# Mutational analysis of a nanobody designed against an arsenate reductase like protein

Target, the arsenate reductase like protein of Spirochaeta thermophila: MVCIWRCEVNIIVYGTRKCRNTQKAIRFFKERRIPVQFFDLTERPFSPGEARKIAQALGNDVIDTESRLYRERLAFMEVSLEELLLEHPGALRTPVVREGTRITAGYVPEVWSSWFS

Starting nanobody (both chains are numbered sequentially): QVQLVESGGGLVQAGGSLRLSCAASGRTFDLDLMGWFRQAPGKEREFVAAISLRDGTTYYADSVKGRFTISRDNAKNTVYLQMNSLKPEDTAVYYCAAAEGISVGALRESAMDYWGQGTQVTVSS

Predicted structure:
């Protein structure tokens, strides 16, 4: 079968280089020869559009409630989930992994495997 | 549809200890967070400690860290607050509280869905 338009899978991994689970996610896709784009949250914040889509897809599941930033600060603040995504990425369950409209938080290789079956 | 009942309050000397219990009944399956607030005379109700029913993560107000320990017994839908090294400023009515989610701001008073009637703790000098 010959694909005459773009058929490539576009995986975006949002996280940080120091996050172990982010590293494992990038390796997961590379070992399976699936193209992956790494988005380093320490270098560039989410756009408002990205933050909105992630918040809509994941809700509170994107929050790392065990993180120090959440436990000591965000658990007591009156801010939106979108604001948390835009301004407080240290409290996110990284990696956030996106393929089109499908979005996950954390290291969930079983889910990613199902995307390519 | 969720009822919270506190017990274990009382009078204790400064430096002493008390253990508070909060039993939850009703539709407890949906609860994600349980914890304690307190209100001293003439003051607003303030957060003390909480525990996630999902993963056991604990949270403490700065004023009680190292002295109070929150824990749970999943089999009894009960949360405990072990209060050690008590001070007169710990004197308050202690309220059990619970929530059906863990969001941004989850430890604010306004985020709690259910409240107990409170139990008095008095610490004498």

All structures and effects on binding described here are computed, not measured.

Step 1. D55→E + S103→H is applied to the starting nanobody, which is the first reference. Binder D55, in CDR2, lies near the like-charged target E66, and S103, in CDR3, hydrogen-bonds through its backbone to target Y70. The pair is predicted to be harmless but brings no gain, so the reference stands. E55 adds a hydrogen bond to target T65 yet remains near E66, and binder T57 loses its packing on E66. H103 keeps the backbone bond, which plausibly depends little on the side chain.

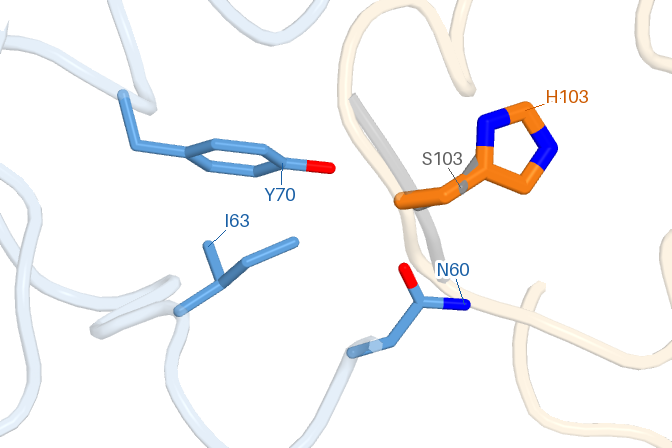
S103→H beside target N60, I63 and Y70, with the old side chain in gray, the new one in orange and target residues in blue. Dashes in these pictures mark polar contacts in a single prediction; only those that persist from model to model count as bonds in the text.

Step 2. S52→I + E100→T alters a CDR2 and a CDR3 residue, neither in steady contact with the target. The variant comes out level in the prediction and is not kept. I52 only grazes target T65, and T100 makes no lasting contact. Binder T57 stops packing on target E66, as does binder I102 on target Y70, so any small gain may be offset.

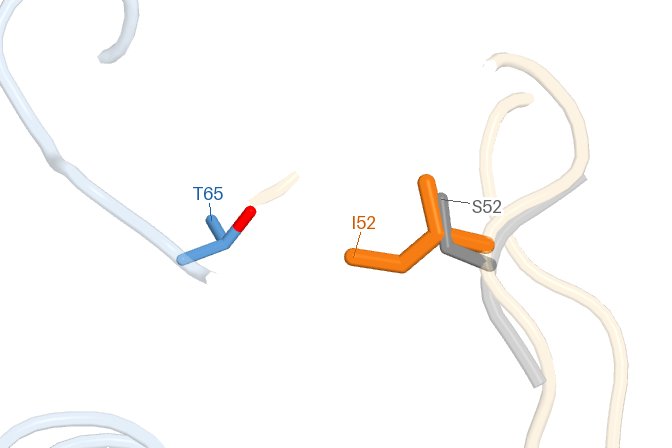
S52→I near target T65.

Step 3. V104→T changes a CDR3 valine that packs on target L74, V79, L81 and L84. The mutation is predicted to be helpful, and the variant becomes the reference. T104 still packs on V79 and now hydrogen-bonds to its backbone, while the leucine contacts and the packing of binder I102 on target T65 disappear. Threonine is shaped like valine but has a hydroxyl in place of one methyl. Pairing that hydroxyl with the target backbone appears to be worth more than the lost hydrophobic contact.

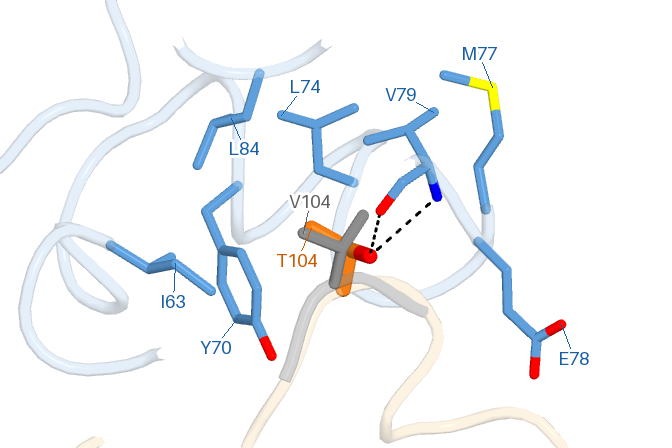
V104→T among target Y70, L74, M77, V79 and L84.

Step 4. S110→R replaces a CDR3 serine that only brushes target E78. The predicted effect is neutral, leaving the reference unchanged. Despite its complementary charge, R110 also makes only marginal contact with E78, which suggests a peripheral position. A salt bridge appears elsewhere, between binder R54 and target D61, without evident benefit.

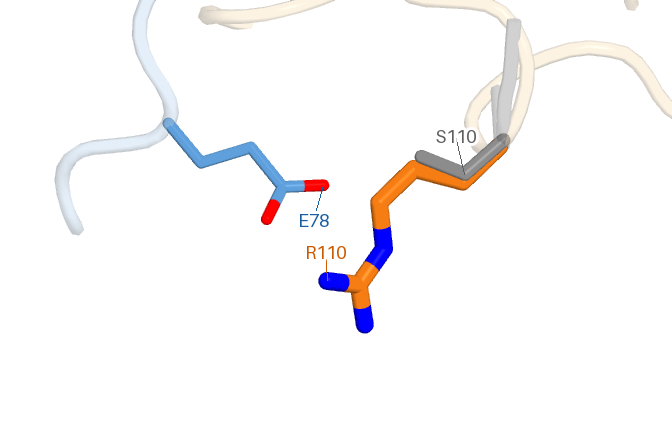
S110→R near target E78.

Step 5. Y59→E + A106→L + L107→F spans two loops. In CDR2, Y59 packs on target Y70 and R71 and hydrogen-bonds to the backbone of target T65. In CDR3, A106 and L107 form backbone-to-backbone hydrogen bonds with target A75, and L107 packs on A75 and F76. The variant comes out far behind in the prediction and is discarded. It has no reliable pose from which to read contacts. Losing the aromatic ring at 59 or crowding the loop against A75 could be responsible, but the mutations cannot be separated.

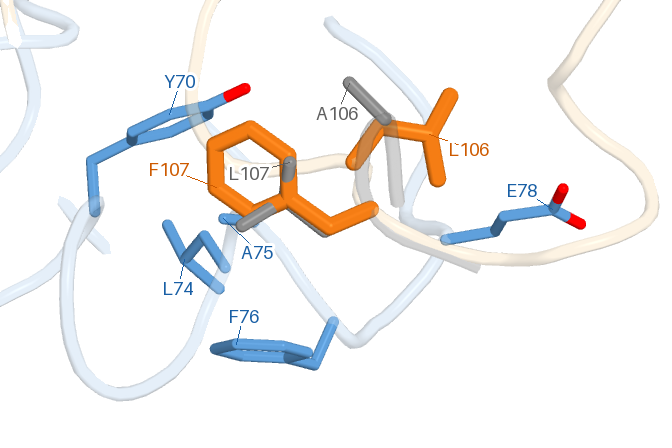
A106→L + L107→F, laid onto the reference pose, beside target L74, A75 and F76.

Step 6. T104→I exchanges the threonine that packs on target V79 and bonds to its backbone. This comes out behind in the prediction, and threonine stays. I104 packs on target V79, L81 and L84, and binder I102 regains target T65, but the hydrogen bond is gone. As in step 3, the polar bond seems to matter more than broader hydrophobic packing.

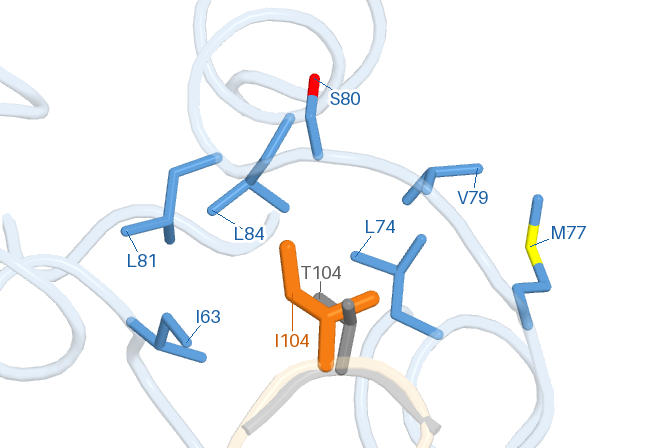
T104→I among target L74, V79, L81 and L84.

Step 7. Y59→S + I102→A + S103→L affects residues that all meet target Y70. Y59 packs on it and also contacts target T65 and R71, I102 in CDR3 packs on it, and S103 bonds to it through the backbone. The combination is predicted to be very harmful and is dropped. The nanobody can no longer be placed with confidence. Shrinking both 59 and 102 probably strips away packing around Y70, although L103 may contribute.

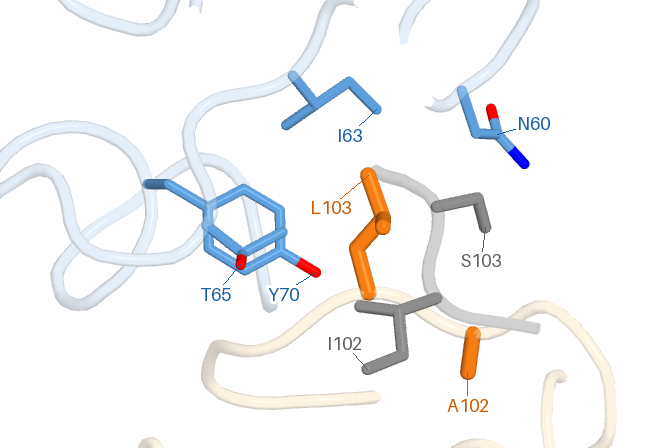
I102→A + S103→L, superimposed on the reference pose, with target N60, I63, T65 and Y70.

Step 8. S52→I + Y59→W combines two CDR2 mutations. S52 has no steady contact, while Y59 packs on target Y70 and R71 and bonds to the backbone of target T65. The pair comes out ahead in the prediction and forms the new reference. W59 retains Y70 and R71, extends its packing to target A75 and F76, and now bonds to the backbone of R71. I52 lightly touches T65, and binder I102 packs on T65 again. The larger indole ring, with its NH donor, plausibly suits this helical surface. S52→I gave no gain as part of step 2, which points toward tryptophan, though neither mutation is tested alone.

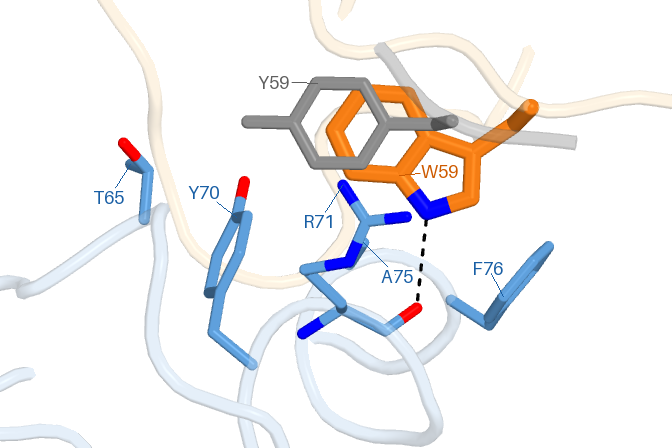
Y59→W against target T65, Y70, R71, A75 and F76.

Step 9. D32→K + D55→E + L107→M places one mutation in each CDR. D32 has no steady contact, D55 sits near the like charge of target E66, and L107 packs on target A75 and F76 while bonding backbone to backbone with A75. Together they are predicted to be helpful, and all three are carried forward. K32 has no steady contact either, M107 keeps the contacts of leucine, and E55 only skims E66, which gains a hydrogen bond from binder T57. Reduced repulsion or a better fit of the flexible methionine might explain the gain. However, D55→E brought no advantage in the pair of step 1, and no single mutation can be credited.

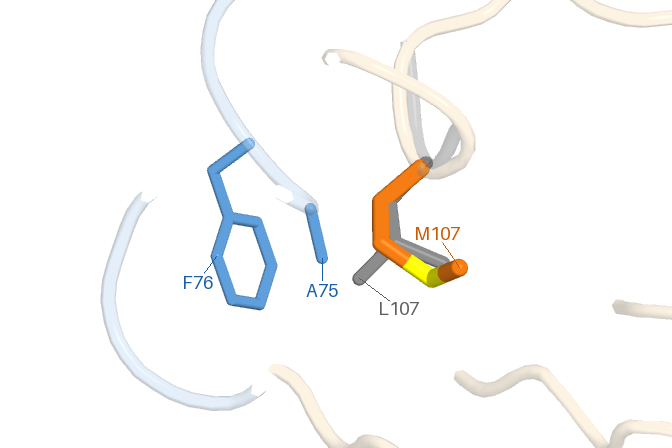
L107→M against target A75 and F76.

Step 10. I102→T + G105→S + S110→N lies wholly within CDR3. I102 packs on target T65, G105 forms backbone-to-backbone hydrogen bonds with target L74 and M77, and S110 is at the fringe of target E78. The prediction puts this variant far behind, so it is set aside. No dependable pose emerges. Glycine allows backbone angles that other residues adopt less easily, so serine may strain the loop, and a more polar residue at 102 may also pack less well.

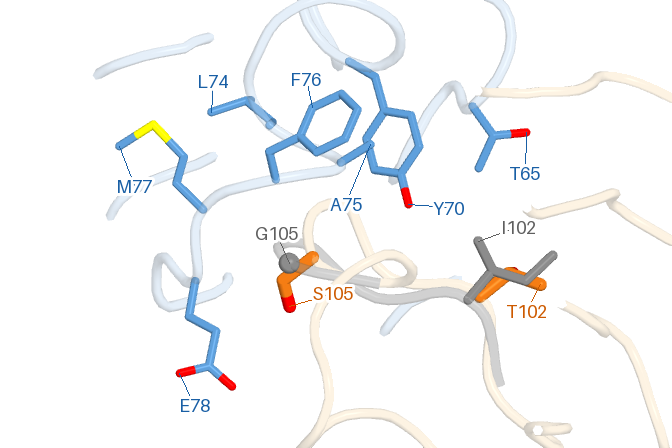
I102→T + G105→S, overlaid on the reference pose, with target T65, Y70, L74 and M77.

Step 11. T104→S + A106→G removes a methyl group from each of two residues. T104 packs on and bonds to target V79, and A106 pairs with the backbone of target A75. These mutations are predicted to be harmful and are not retained. Both hydrogen bonds survive, but S104 no longer packs on V79. The methyl of threonine may therefore matter alongside its hydroxyl, although extra loop flexibility from G106 could also be the cause.

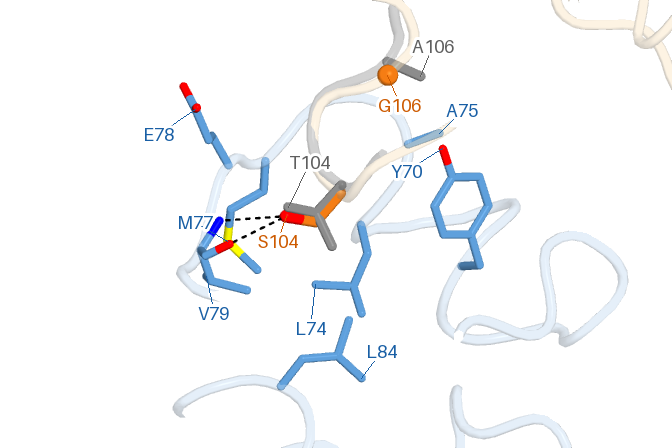
T104→S + A106→G beside target L74, A75, M77 and V79.

Step 12. S103→H + T104→V changes the serine whose backbone bonds to target Y70 and the threonine that engages target V79. The reference holds, as the variant comes out behind in the prediction. H103 keeps the Y70 bond and adds one to target N60. V104 packs on target V79, L81 and L84 and bonds to Y70 through its backbone, while binder R108 gains contacts with target F76, M77 and E78, including a salt bridge. However, the bond to the V79 backbone is lost, as are those from binder G105 to target L74 and M77. Given steps 1 and 3, valine is the likelier cause.

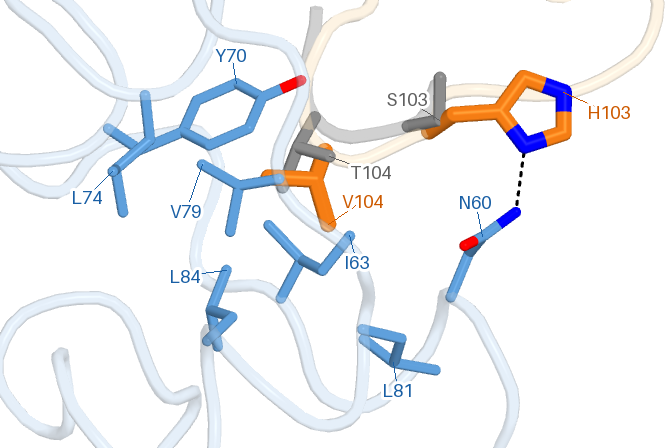
S103→H + T104→V with target N60, Y70, V79, L81 and L84.

Step 13. T57→Y + T104→F introduces two aromatic rings. T57, in CDR2, hydrogen-bonds to target E66 and packs on target R71, and T104 bonds to and packs on target V79. The change is predicted to be strongly harmful and is abandoned. The model yields no trustworthy complex. Phenylalanine cannot supply the side-chain bond to V79, and either ring may be too bulky for a site that held threonine.

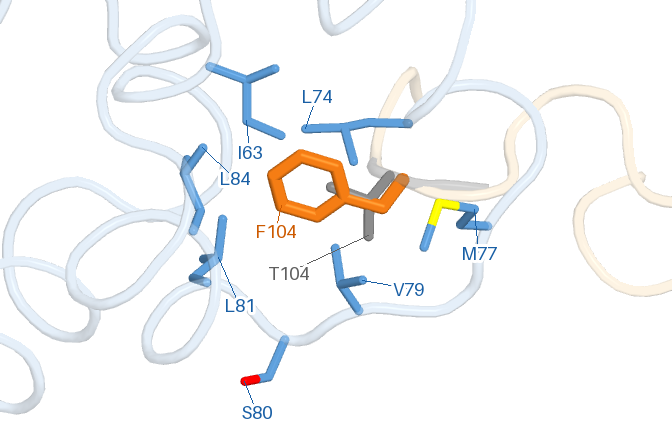
T104→F among target L74, M77, V79, L81 and L84.

Step 14. T104→W + G105→N enlarges the adjacent residues that bond to the backbone of target V79, L74 and M77. This variant falls far behind in the prediction and is not adopted. Its binding mode is uncertain. Tryptophan probably overfills the space beside V79, but the loss of glycine may add to the damage.

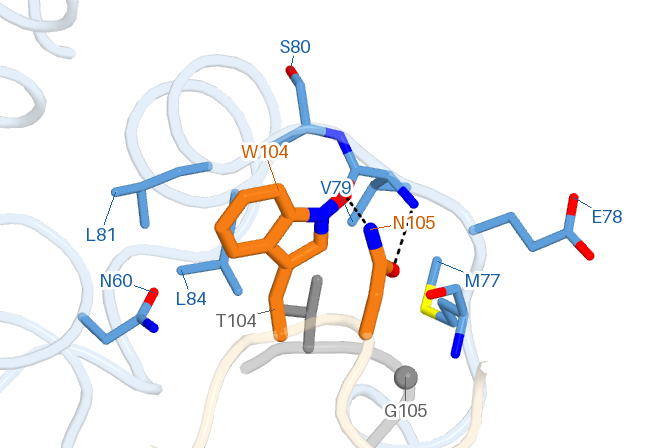
T104→W + G105→N near target M77, E78, V79, L81 and L84.

Step 15. T57→N + G105→L + S110→K replaces the threonine contacting target E66 and R71, the glycine bonded to target L74 and M77, and the serine at the edge of target E78. The set is predicted to be severely harmful, and the reference is unchanged. No well-defined pose is found. Position 110 tolerated a long basic side chain in step 4, so bulk at 105 or disturbed contacts at 57 are more plausible causes.

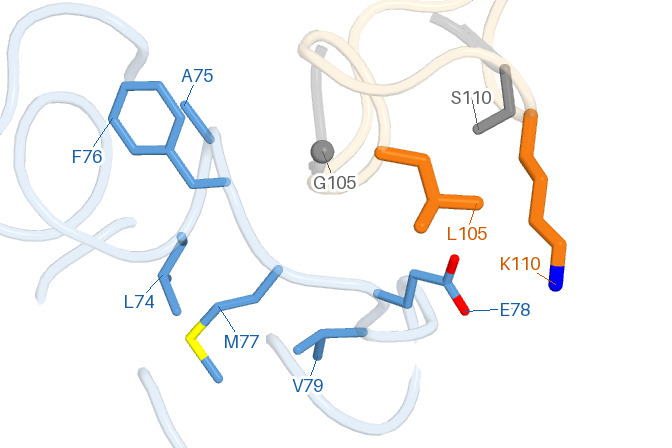
G105→L + S110→K beside target L74, F76, M77 and E78.

Step 16. I52→M + G105→N + S110→T alters I52, which packs on target T65 in the current reference, G105, which pairs with the backbone of target L74 and M77, and S110, which grazes target E78. The variant comes out behind in the prediction and is not kept. M52 still packs on T65, and N105 preserves the backbone bonds while packing on target F76, M77 and E78. T110 has no steady contact, and binder R108 gains a salt bridge with E78. These contacts do not explain the decline. A side chain evidently can fit at 105, though perhaps at a cost in backbone strain.

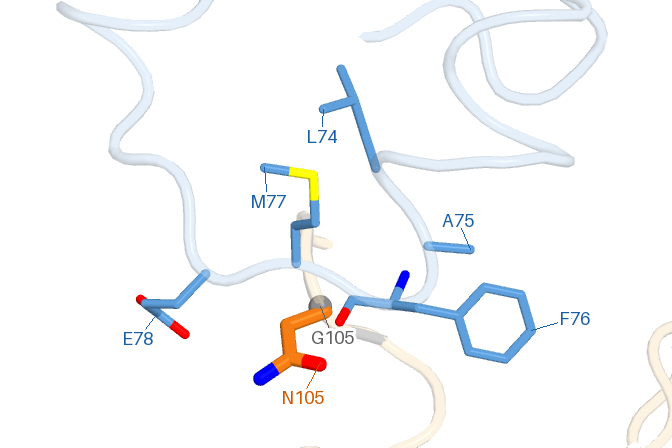
G105→N against target L74, F76, M77 and E78.

The best design is the reference from step 9, carrying D32→K + S52→I + D55→E + Y59→W + V104→T + L107→M. It comes out far ahead of the starting nanobody in the prediction, with a confidently modelled interface.

Final nanobody: QVQLVESGGGLVQAGGSLRLSCAASGRTFDLKLMGWFRQAPGKEREFVAAIILREGTTWYADSVKGRFTISRDNAKNTVYLQMNSLKPEDTAVYYCAAAEGISTGAMRESAMDYWGQGTQVTVSS

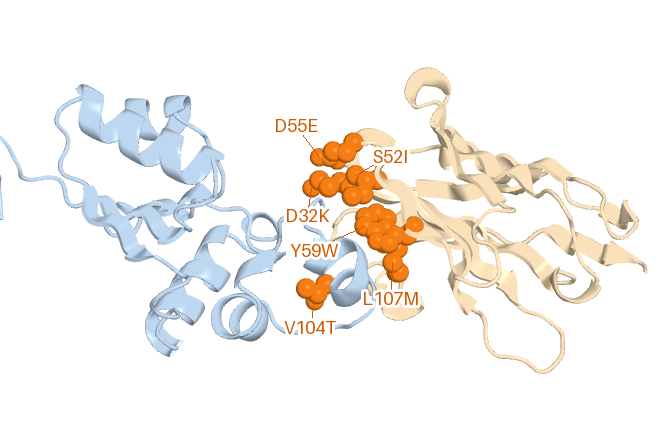
The final complex, with the target in pale blue, the binder in pale orange and side chains that differ from the start as orange spheres.

The predictions favor a binder whose CDR3 residues 104 to 107 hydrogen-bond to the target backbone at L74, A75, M77 and V79. The clearest preference is for threonine at binder 104, which offers target V79 both a hydroxyl and a small packing surface. Glycine at 105 and alanine at 106 are best retained, although neither is varied alone. Methionine or leucine at binder 107 covers target A75 and F76, with framework F47 and CDR3 R108 also packing on F76.

In CDR2, the predictions favor a large aromatic residue at 59, with tryptophan spanning target Y70, R71, A75 and F76. Binder T57 supplies a hydrogen bond to target E66, and isoleucines at binder 52 and 102 pack on target T65. Binder positions 103 and 110 appear more tolerant. The changes to avoid are purely hydrophobic or bulky residues at 104, replacement of G105, and small or acidic residues at 59, bearing in mind that much of this evidence comes from combined mutations. Extra hydrophobic contacts and salt bridges do not by themselves improve predicted binding.